Researcher: What stands out at this site is a tyrosine on a strand of the target, sharing the surface with several arginines and lysines and a few greasy side chains. Which protein is it, and what do we start from?

Modeller: The target is the RQC P-site tRNA stabilizing factor from Bacteria, a small protein that works in ribosome-associated quality control, and the sequence shown may be only one domain of it. The binder is a nanobody. Numbering simply runs along each chain as shown, not by an antibody scheme.

Target sequence: MRLDKFLKVSRLLKRRSIASEACSLDRIKVNGLISKAGKQLKPGDIITLRYGEKDMSFKVLIIPEKDVNKEESGNLYEFVDTQS
Starting nanobody: QVQLVESGGGLVQAGGSLRLSCAASERTFSKYNMGWFRQAPGKEREFVAAILSIGDITDYADSVKGRFTISRDNNKNTISLQMNSLKPEDTAVYYCAAADYVVPWFRVEDFDHWGQGTQVTVSS

That tyrosine is Y51. Every structure and every binding result we discuss is computed; none has been measured in a laboratory. The starting nanobody is the first parent sequence, and the model doesn't settle on one way of docking it, so its contacts can't be read reliably.

Researcher: The first step takes two replacements in CDR3, the nanobody's third binding loop: D100F, an acid to an aromatic ring, and V102F, a small greasy side chain to a larger one. Characterise the predicted binding outcome of D100F with V102F.

Modeller: Predicted binding is roughly unchanged, so the parent sequence stays as it is. Neither the old side chains nor the new rings have a dependable position against the target. The contacts therefore can't tell us why two sizeable changes make so little difference.

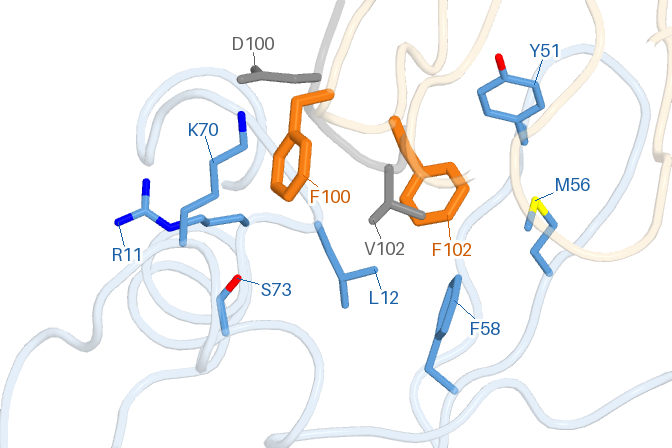
Close-up of D100F and V102F, with the old side chains in gray, the new ones in orange and target residues including R11, L12, Y51, M56, F58 and K70 in blue. These views use one predicted model apiece and draw its polar contacts as dashes; the text follows the consensus of the predictions, so the two can differ.

Researcher: Next is CDR2, the second binding loop. What happens to predicted binding if we go with T58E, which swaps a small polar side chain for a longer, negatively charged one?

Modeller: Nothing much; it's predicted to be about the same, and T58 stays in the parent sequence. An acid could in principle pair with one of the target's many basic residues, but E58 finds no lasting partner in the model. That fits a neutral result, though the old contact is too uncertain for a real comparison.

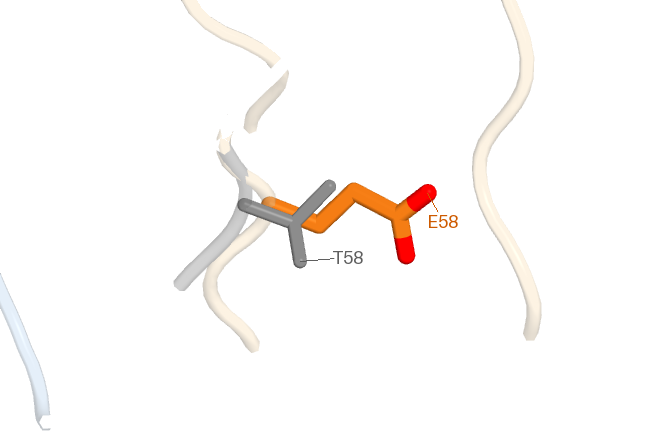
Close-up of the T58E replacement, where no target residue is near enough to be drawn.

Researcher: Back in CDR3, this step pairs V103N, greasy to polar, with R107Y, which trades a positive charge for an aromatic ring. Describe the predicted binding consequence.

Modeller: Decline. Neither replacement is carried forward. The pair gives up a hydrophobic side chain and a positive charge, and either loss might matter. With no trustworthy contacts before or after, though, the model can't say which one does.

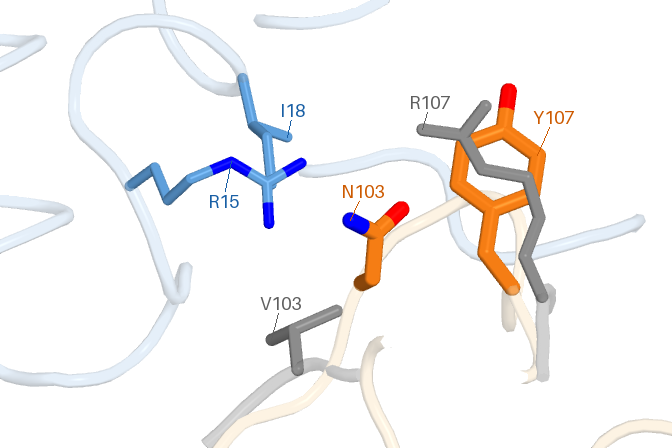
Close-up of V103N and R107Y, with the old binder laid onto the new pose and target residues R15 and I18 drawn.

Researcher: Now one replacement in each loop: D56K in CDR2, which reverses a charge, and Y101I in CDR3, which replaces an aromatic side chain with an aliphatic one. Does this variant bind the target less well than the parent sequence, by prediction?

Modeller: No, it's predicted to bind about as well, and the parent sequence is kept. I101 rests against the target's R11, L13 and K14, a loop where greasy and basic residues alternate with little space between them. K56 has no steady contact. An isoleucine can plausibly use the nonpolar parts of that loop, but we can't tell whether it does so better than Y101, whose earlier position is unclear.

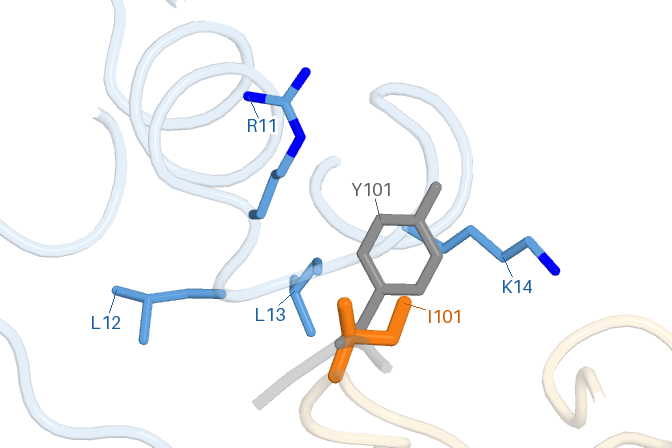
Close-up of the Y101I replacement, with target residues R11, L12, L13 and K14 drawn.

Researcher: The same two positions again, with different chemistry: D56Y puts in an aromatic ring, and Y101E puts in an acid. Is this variant worth pursuing for binding?

Modeller: No, it's predicted to bind worse, so both are dropped. It's tempting to expect E101 to pair with a nearby lysine or arginine, but the model gives no reliable position for either new side chain. The decline belongs to the pair, and the contacts leave it unexplained.

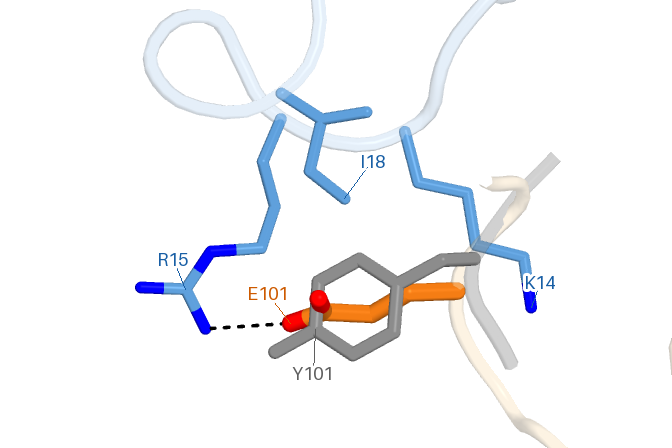
Close-up of the Y101E replacement, with the old binder laid onto the new pose and target residues K14, R15 and I18 drawn.

Researcher: A gentler step is I54V in CDR2, which only trims a branched aliphatic side chain. Characterise its predicted binding outcome.

Modeller: Unchanged, as far as the prediction can tell, and I54 stays. Valine keeps the greasy character and loses a little size, so a small effect is unsurprising. The docking is still too uncertain to show what either side chain touches.

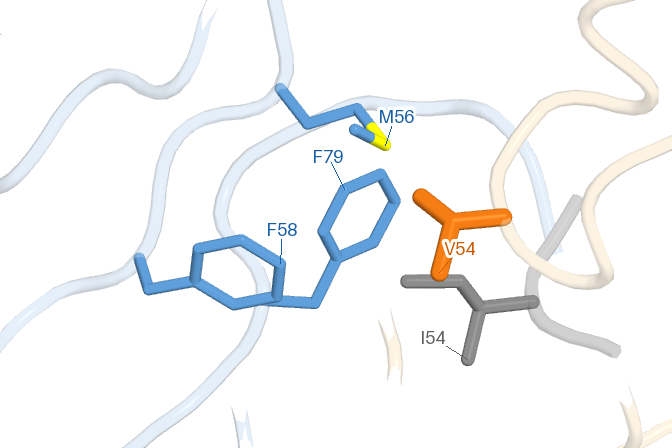
Close-up of the I54V replacement, with target residues M56, F58 and F79 drawn.

Researcher: What happens to predicted binding if we go with D56R, another charge reversal in CDR2, together with Y101S, which cuts the CDR3 tyrosine down to a small polar side chain?

Modeller: Very little; the predictions put it level with the parent sequence, which stands. Neither position has a contact we can trust. Losing the tyrosine ring isn't visibly costly here, but its partner changes too, so a hidden trade-off is possible.

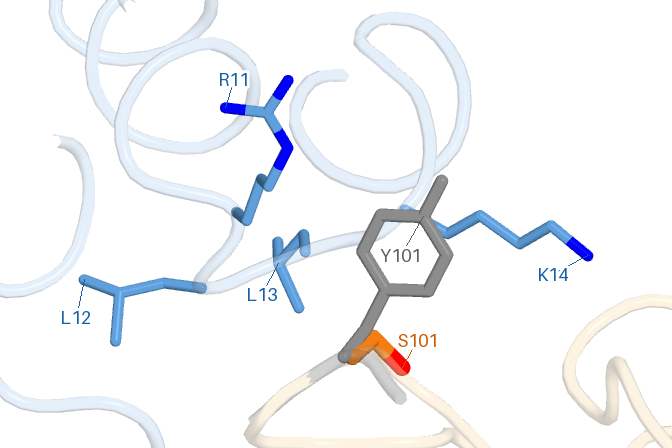
Close-up of the Y101S replacement, with target residues R11, L12, L13 and K14 drawn.

Researcher: This step combines L52T in CDR2, greasy to small and polar, with P104L in CDR3, a rigid proline to a flexible leucine. A verdict on the predicted consequence?

Modeller: Improvement. Both replacements are carried forward into a new parent sequence. The model now shows definite contacts: T52 lies against Y51, while L104 packs on L13 and L49 and its backbone hydrogen-bonds to R27. A leucine beside two target leucines is a good hydrophobic match, which may contribute. The replacements arrive together, however, so neither can claim the gain.

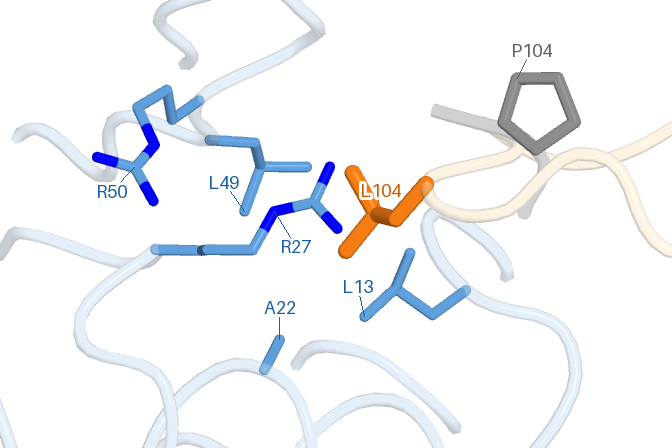
Close-up of the P104L replacement, with the old binder laid onto the new pose and target residues L13, A22, R27, L49 and R50 drawn.

Researcher: On that new parent sequence, D100Q in CDR3 keeps the side chain polar but removes its negative charge. Does it bind less well, by prediction?

Modeller: No, it's predicted to be about equal, and D100 remains. The aspartate only grazes R11 and K70, whereas Q100 hydrogen-bonds to K70. Elsewhere T52 reaches M56, I57 reaches F79 and T58 hydrogen-bonds to K54, but two salt bridges vanish: R107 with E21, and D110 with R15. Those gains and losses may roughly cancel.

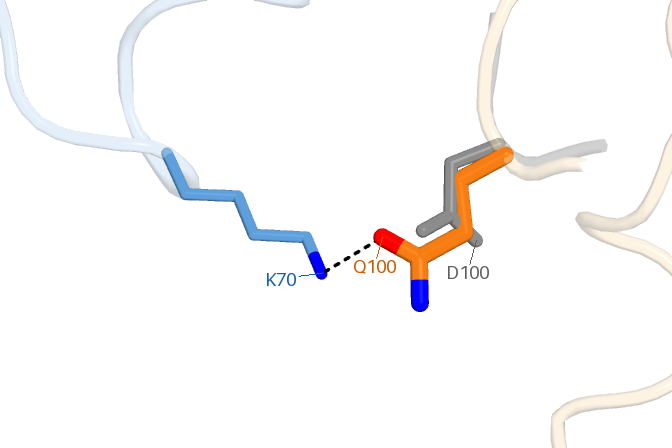
Close-up of the D100Q replacement, with target residue K70 drawn.

Researcher: Two greasy side chains now become charged: I54K in CDR2 and W105E in CDR3. Is the variant worth pursuing for binding?

Modeller: No, predicted binding is far worse, and neither is kept. In the parent sequence, I54 packs on M56 and F79, and W105 covers I18, E21, A22, L25 and R27 around the target's helix. After the replacements, the model no longer holds either position in a definite place. Putting charges where hydrophobic side chains were packed is a likely cause, though the damage can't be divided between them.

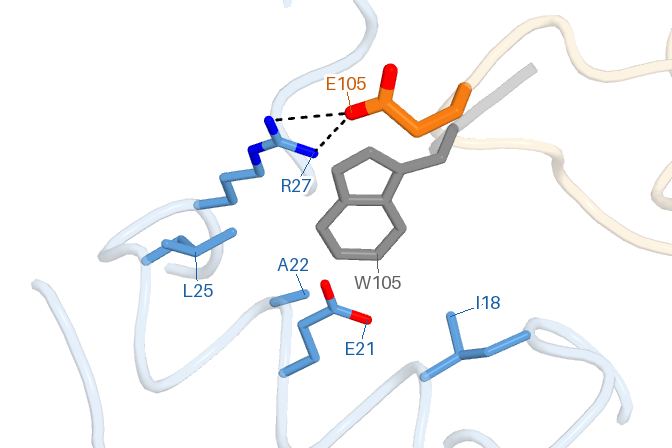
Close-up of the W105E replacement, with target residues I18, E21, A22, L25 and R27 drawn.

Researcher: Characterise the predicted binding outcome of Y101E with F106Y, which puts an acid at one CDR3 position and adds a hydroxyl to the ring at another.

Modeller: Roughly unchanged binding, so the parent sequence holds. E101 keeps the tyrosine's contacts with R11, L12, L13 and K14 and adds a salt bridge to K14. F106 has no steady contact, while Y106 both packs on Y51 and hydrogen-bonds to it. Against that, the backbone hydrogen bond from L104 to R27 disappears, which may offset some of the benefit.

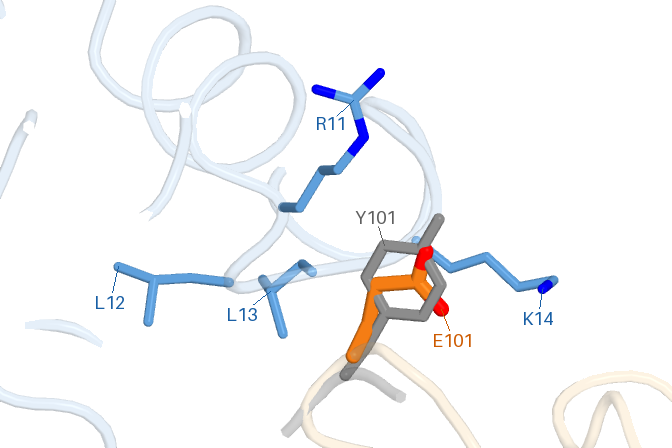
Close-up of the Y101E replacement, with target residues R11, L12, L13 and K14 drawn.

Researcher: What happens to predicted binding if we go with W105F alone, a smaller aromatic ring in place of the tryptophan?

Modeller: It improves, and F105 joins the parent sequence. The phenylalanine still packs on I18, E21, A22 and L25, giving up only the tryptophan's contact with R27, while T52 gains M56. Perhaps the smaller ring suits this mostly greasy patch better, but the contacts alone don't prove it.

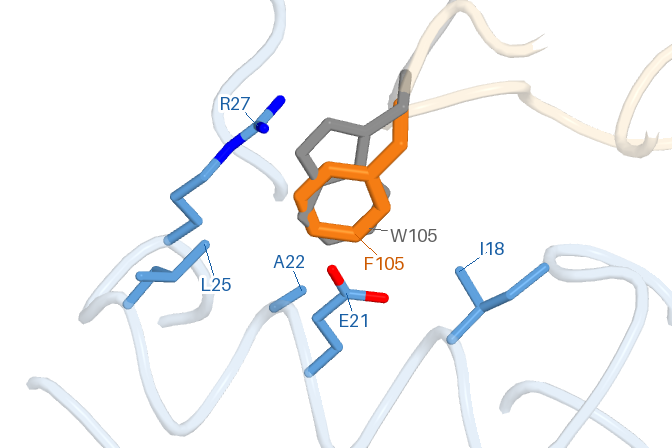
Close-up of the W105F replacement, with target residues I18, E21, A22, L25 and R27 drawn.

Researcher: Now L104F enlarges a greasy side chain, and D110L, also in CDR3, replaces an acid with one. The predicted consequence?

Modeller: Decline, and a large one; both are rejected. L104 packs on L13 with its backbone hydrogen-bonded to R27. F104 loses that bond yet spreads over L13, A22, R27, L49, R50 and Y51. D110 gives up its salt bridge with R15, and L110 packs on I18 instead. Losing that charge pair may hurt, but the pairing leaves the blame shared. Clearly, broader contact doesn't guarantee better predicted binding.

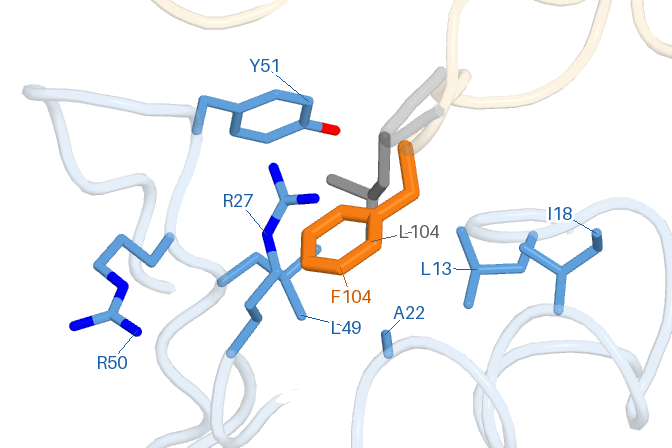
Close-up of the L104F replacement, with target residues including L13, A22, R27, L49, R50 and Y51 drawn.

Researcher: I54V returns, this time with D100I, an acid to a greasy side chain in CDR3. Does the variant bind less well than the parent sequence, by prediction?

Modeller: No, it's predicted to bind better, and both replacements are carried forward. V54 keeps the packing on F79 that I54 has. D100 loses its salt bridge with K70, and I100 finds no steady contact to replace it. The visible contacts therefore don't explain the gain, and we can't assign it to either replacement.

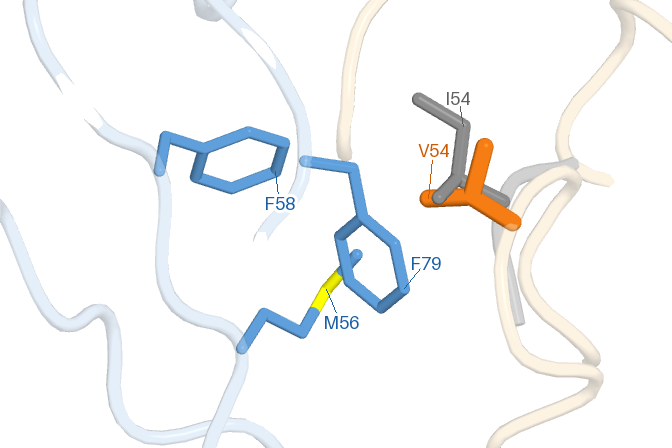
Close-up of the I54V replacement, with target residues M56, F58 and F79 drawn.

Researcher: At the end of CDR2, D59G removes a charged side chain entirely. Is it worth pursuing for binding?

Modeller: Yes, it's predicted to bind better, so G59 enters the parent sequence. D59 packs on Y51 and G52, while G59 hardly meets Y51. In exchange, T58 hydrogen-bonds to K54 and L104 packs on L49, though the nanobody's D62 now lies near E53, a like charge. Removing the side chain may let its neighbours settle more favourably.

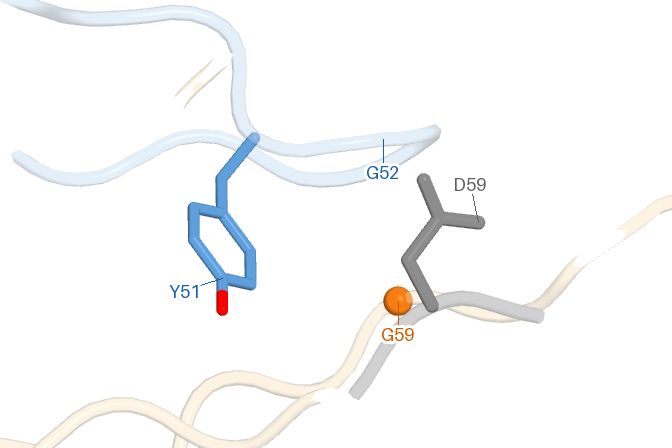
Close-up of the D59G replacement, with target residues Y51 and G52 drawn.

Researcher: Characterise the predicted binding outcome of I51F with G59F, which places two large rings in CDR2.

Modeller: Strongly impaired binding, so neither is retained. I51 and G59 both make only slight contact with Y51. F59 packs on it firmly, but F51 has no steady contact. T52 and I57 lose their packing on Y51, and T58 swaps its side-chain hydrogen bond to K54 for a backbone one. New contacts from V103 and L104 to Y51 don't rescue the prediction. The added bulk probably disturbs the neighbours, though the two rings can't be judged separately.

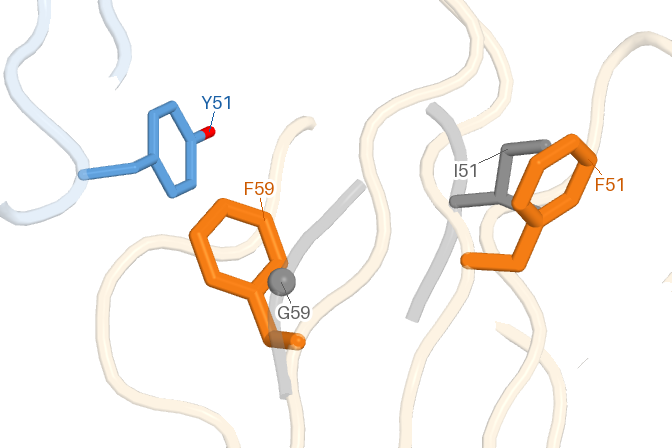
Close-up of I51F and G59F, with target residue Y51 drawn.

Researcher: Which sequence is best overall, then?

Modeller: The parent sequence from the D59G step. It carries L52T, I54V, D59G, D100I, P104L and W105F, and its predicted binding is far better than the starting nanobody's.

Best sequence: QVQLVESGGGLVQAGGSLRLSCAASERTFSKYNMGWFRQAPGKEREFVAAITSVGDITGYADSVKGRFTISRDNNKNTISLQMNSLKPEDTAVYYCAAAIYVVLFFRVEDFDHWGQGTQVTVSS

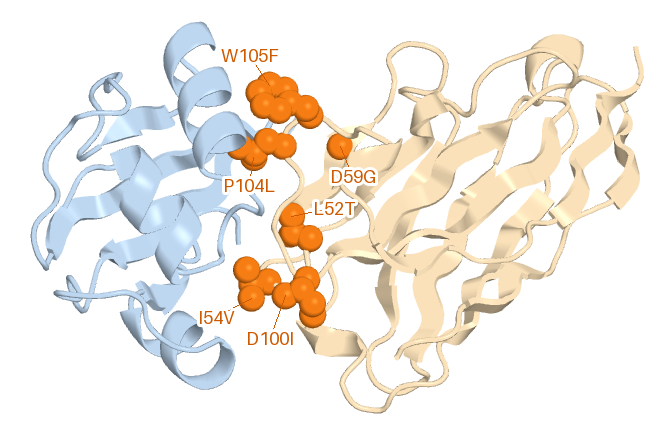
The whole final complex, with the target in pale blue, the binder in pale orange and the side chains that differ from the start as orange spheres.

Researcher: So what does this target want from a binder?

Modeller: The predictions favor greasy side chains at the centre of CDR3. Position 105 needs an aromatic one against I18, A22 and L25, and phenylalanine beats tryptophan there in a direct comparison. Leucine suits 104, beside L13 and L49. In CDR2, position 54 wants a modest aliphatic side chain against F58 and F79, while T52 and I57 pack around Y51 and M56.

Charges belong around that core, each facing its opposite: R107 with E21, D110 with R15, D112 with K14 and K65 with E53. The steps that remove R107 or D110 both do worse, but each also changes a second residue, so that support is suggestive only.

Position 59 favors having no side chain: glycine improves on aspartate by itself, and phenylalanine fails in company with I51F. Position 101 looks tolerant, since isoleucine, serine and glutamate can each appear without a predicted loss, although glutamate does worse alongside D56Y. Position 100 doesn't seem to depend on its acid.

What to avoid, then, is charge at 54 or 105, extra bulk around 51 and 59, and trading a salt bridge for more greasy surface. The doubts remain wherever replacements came in pairs.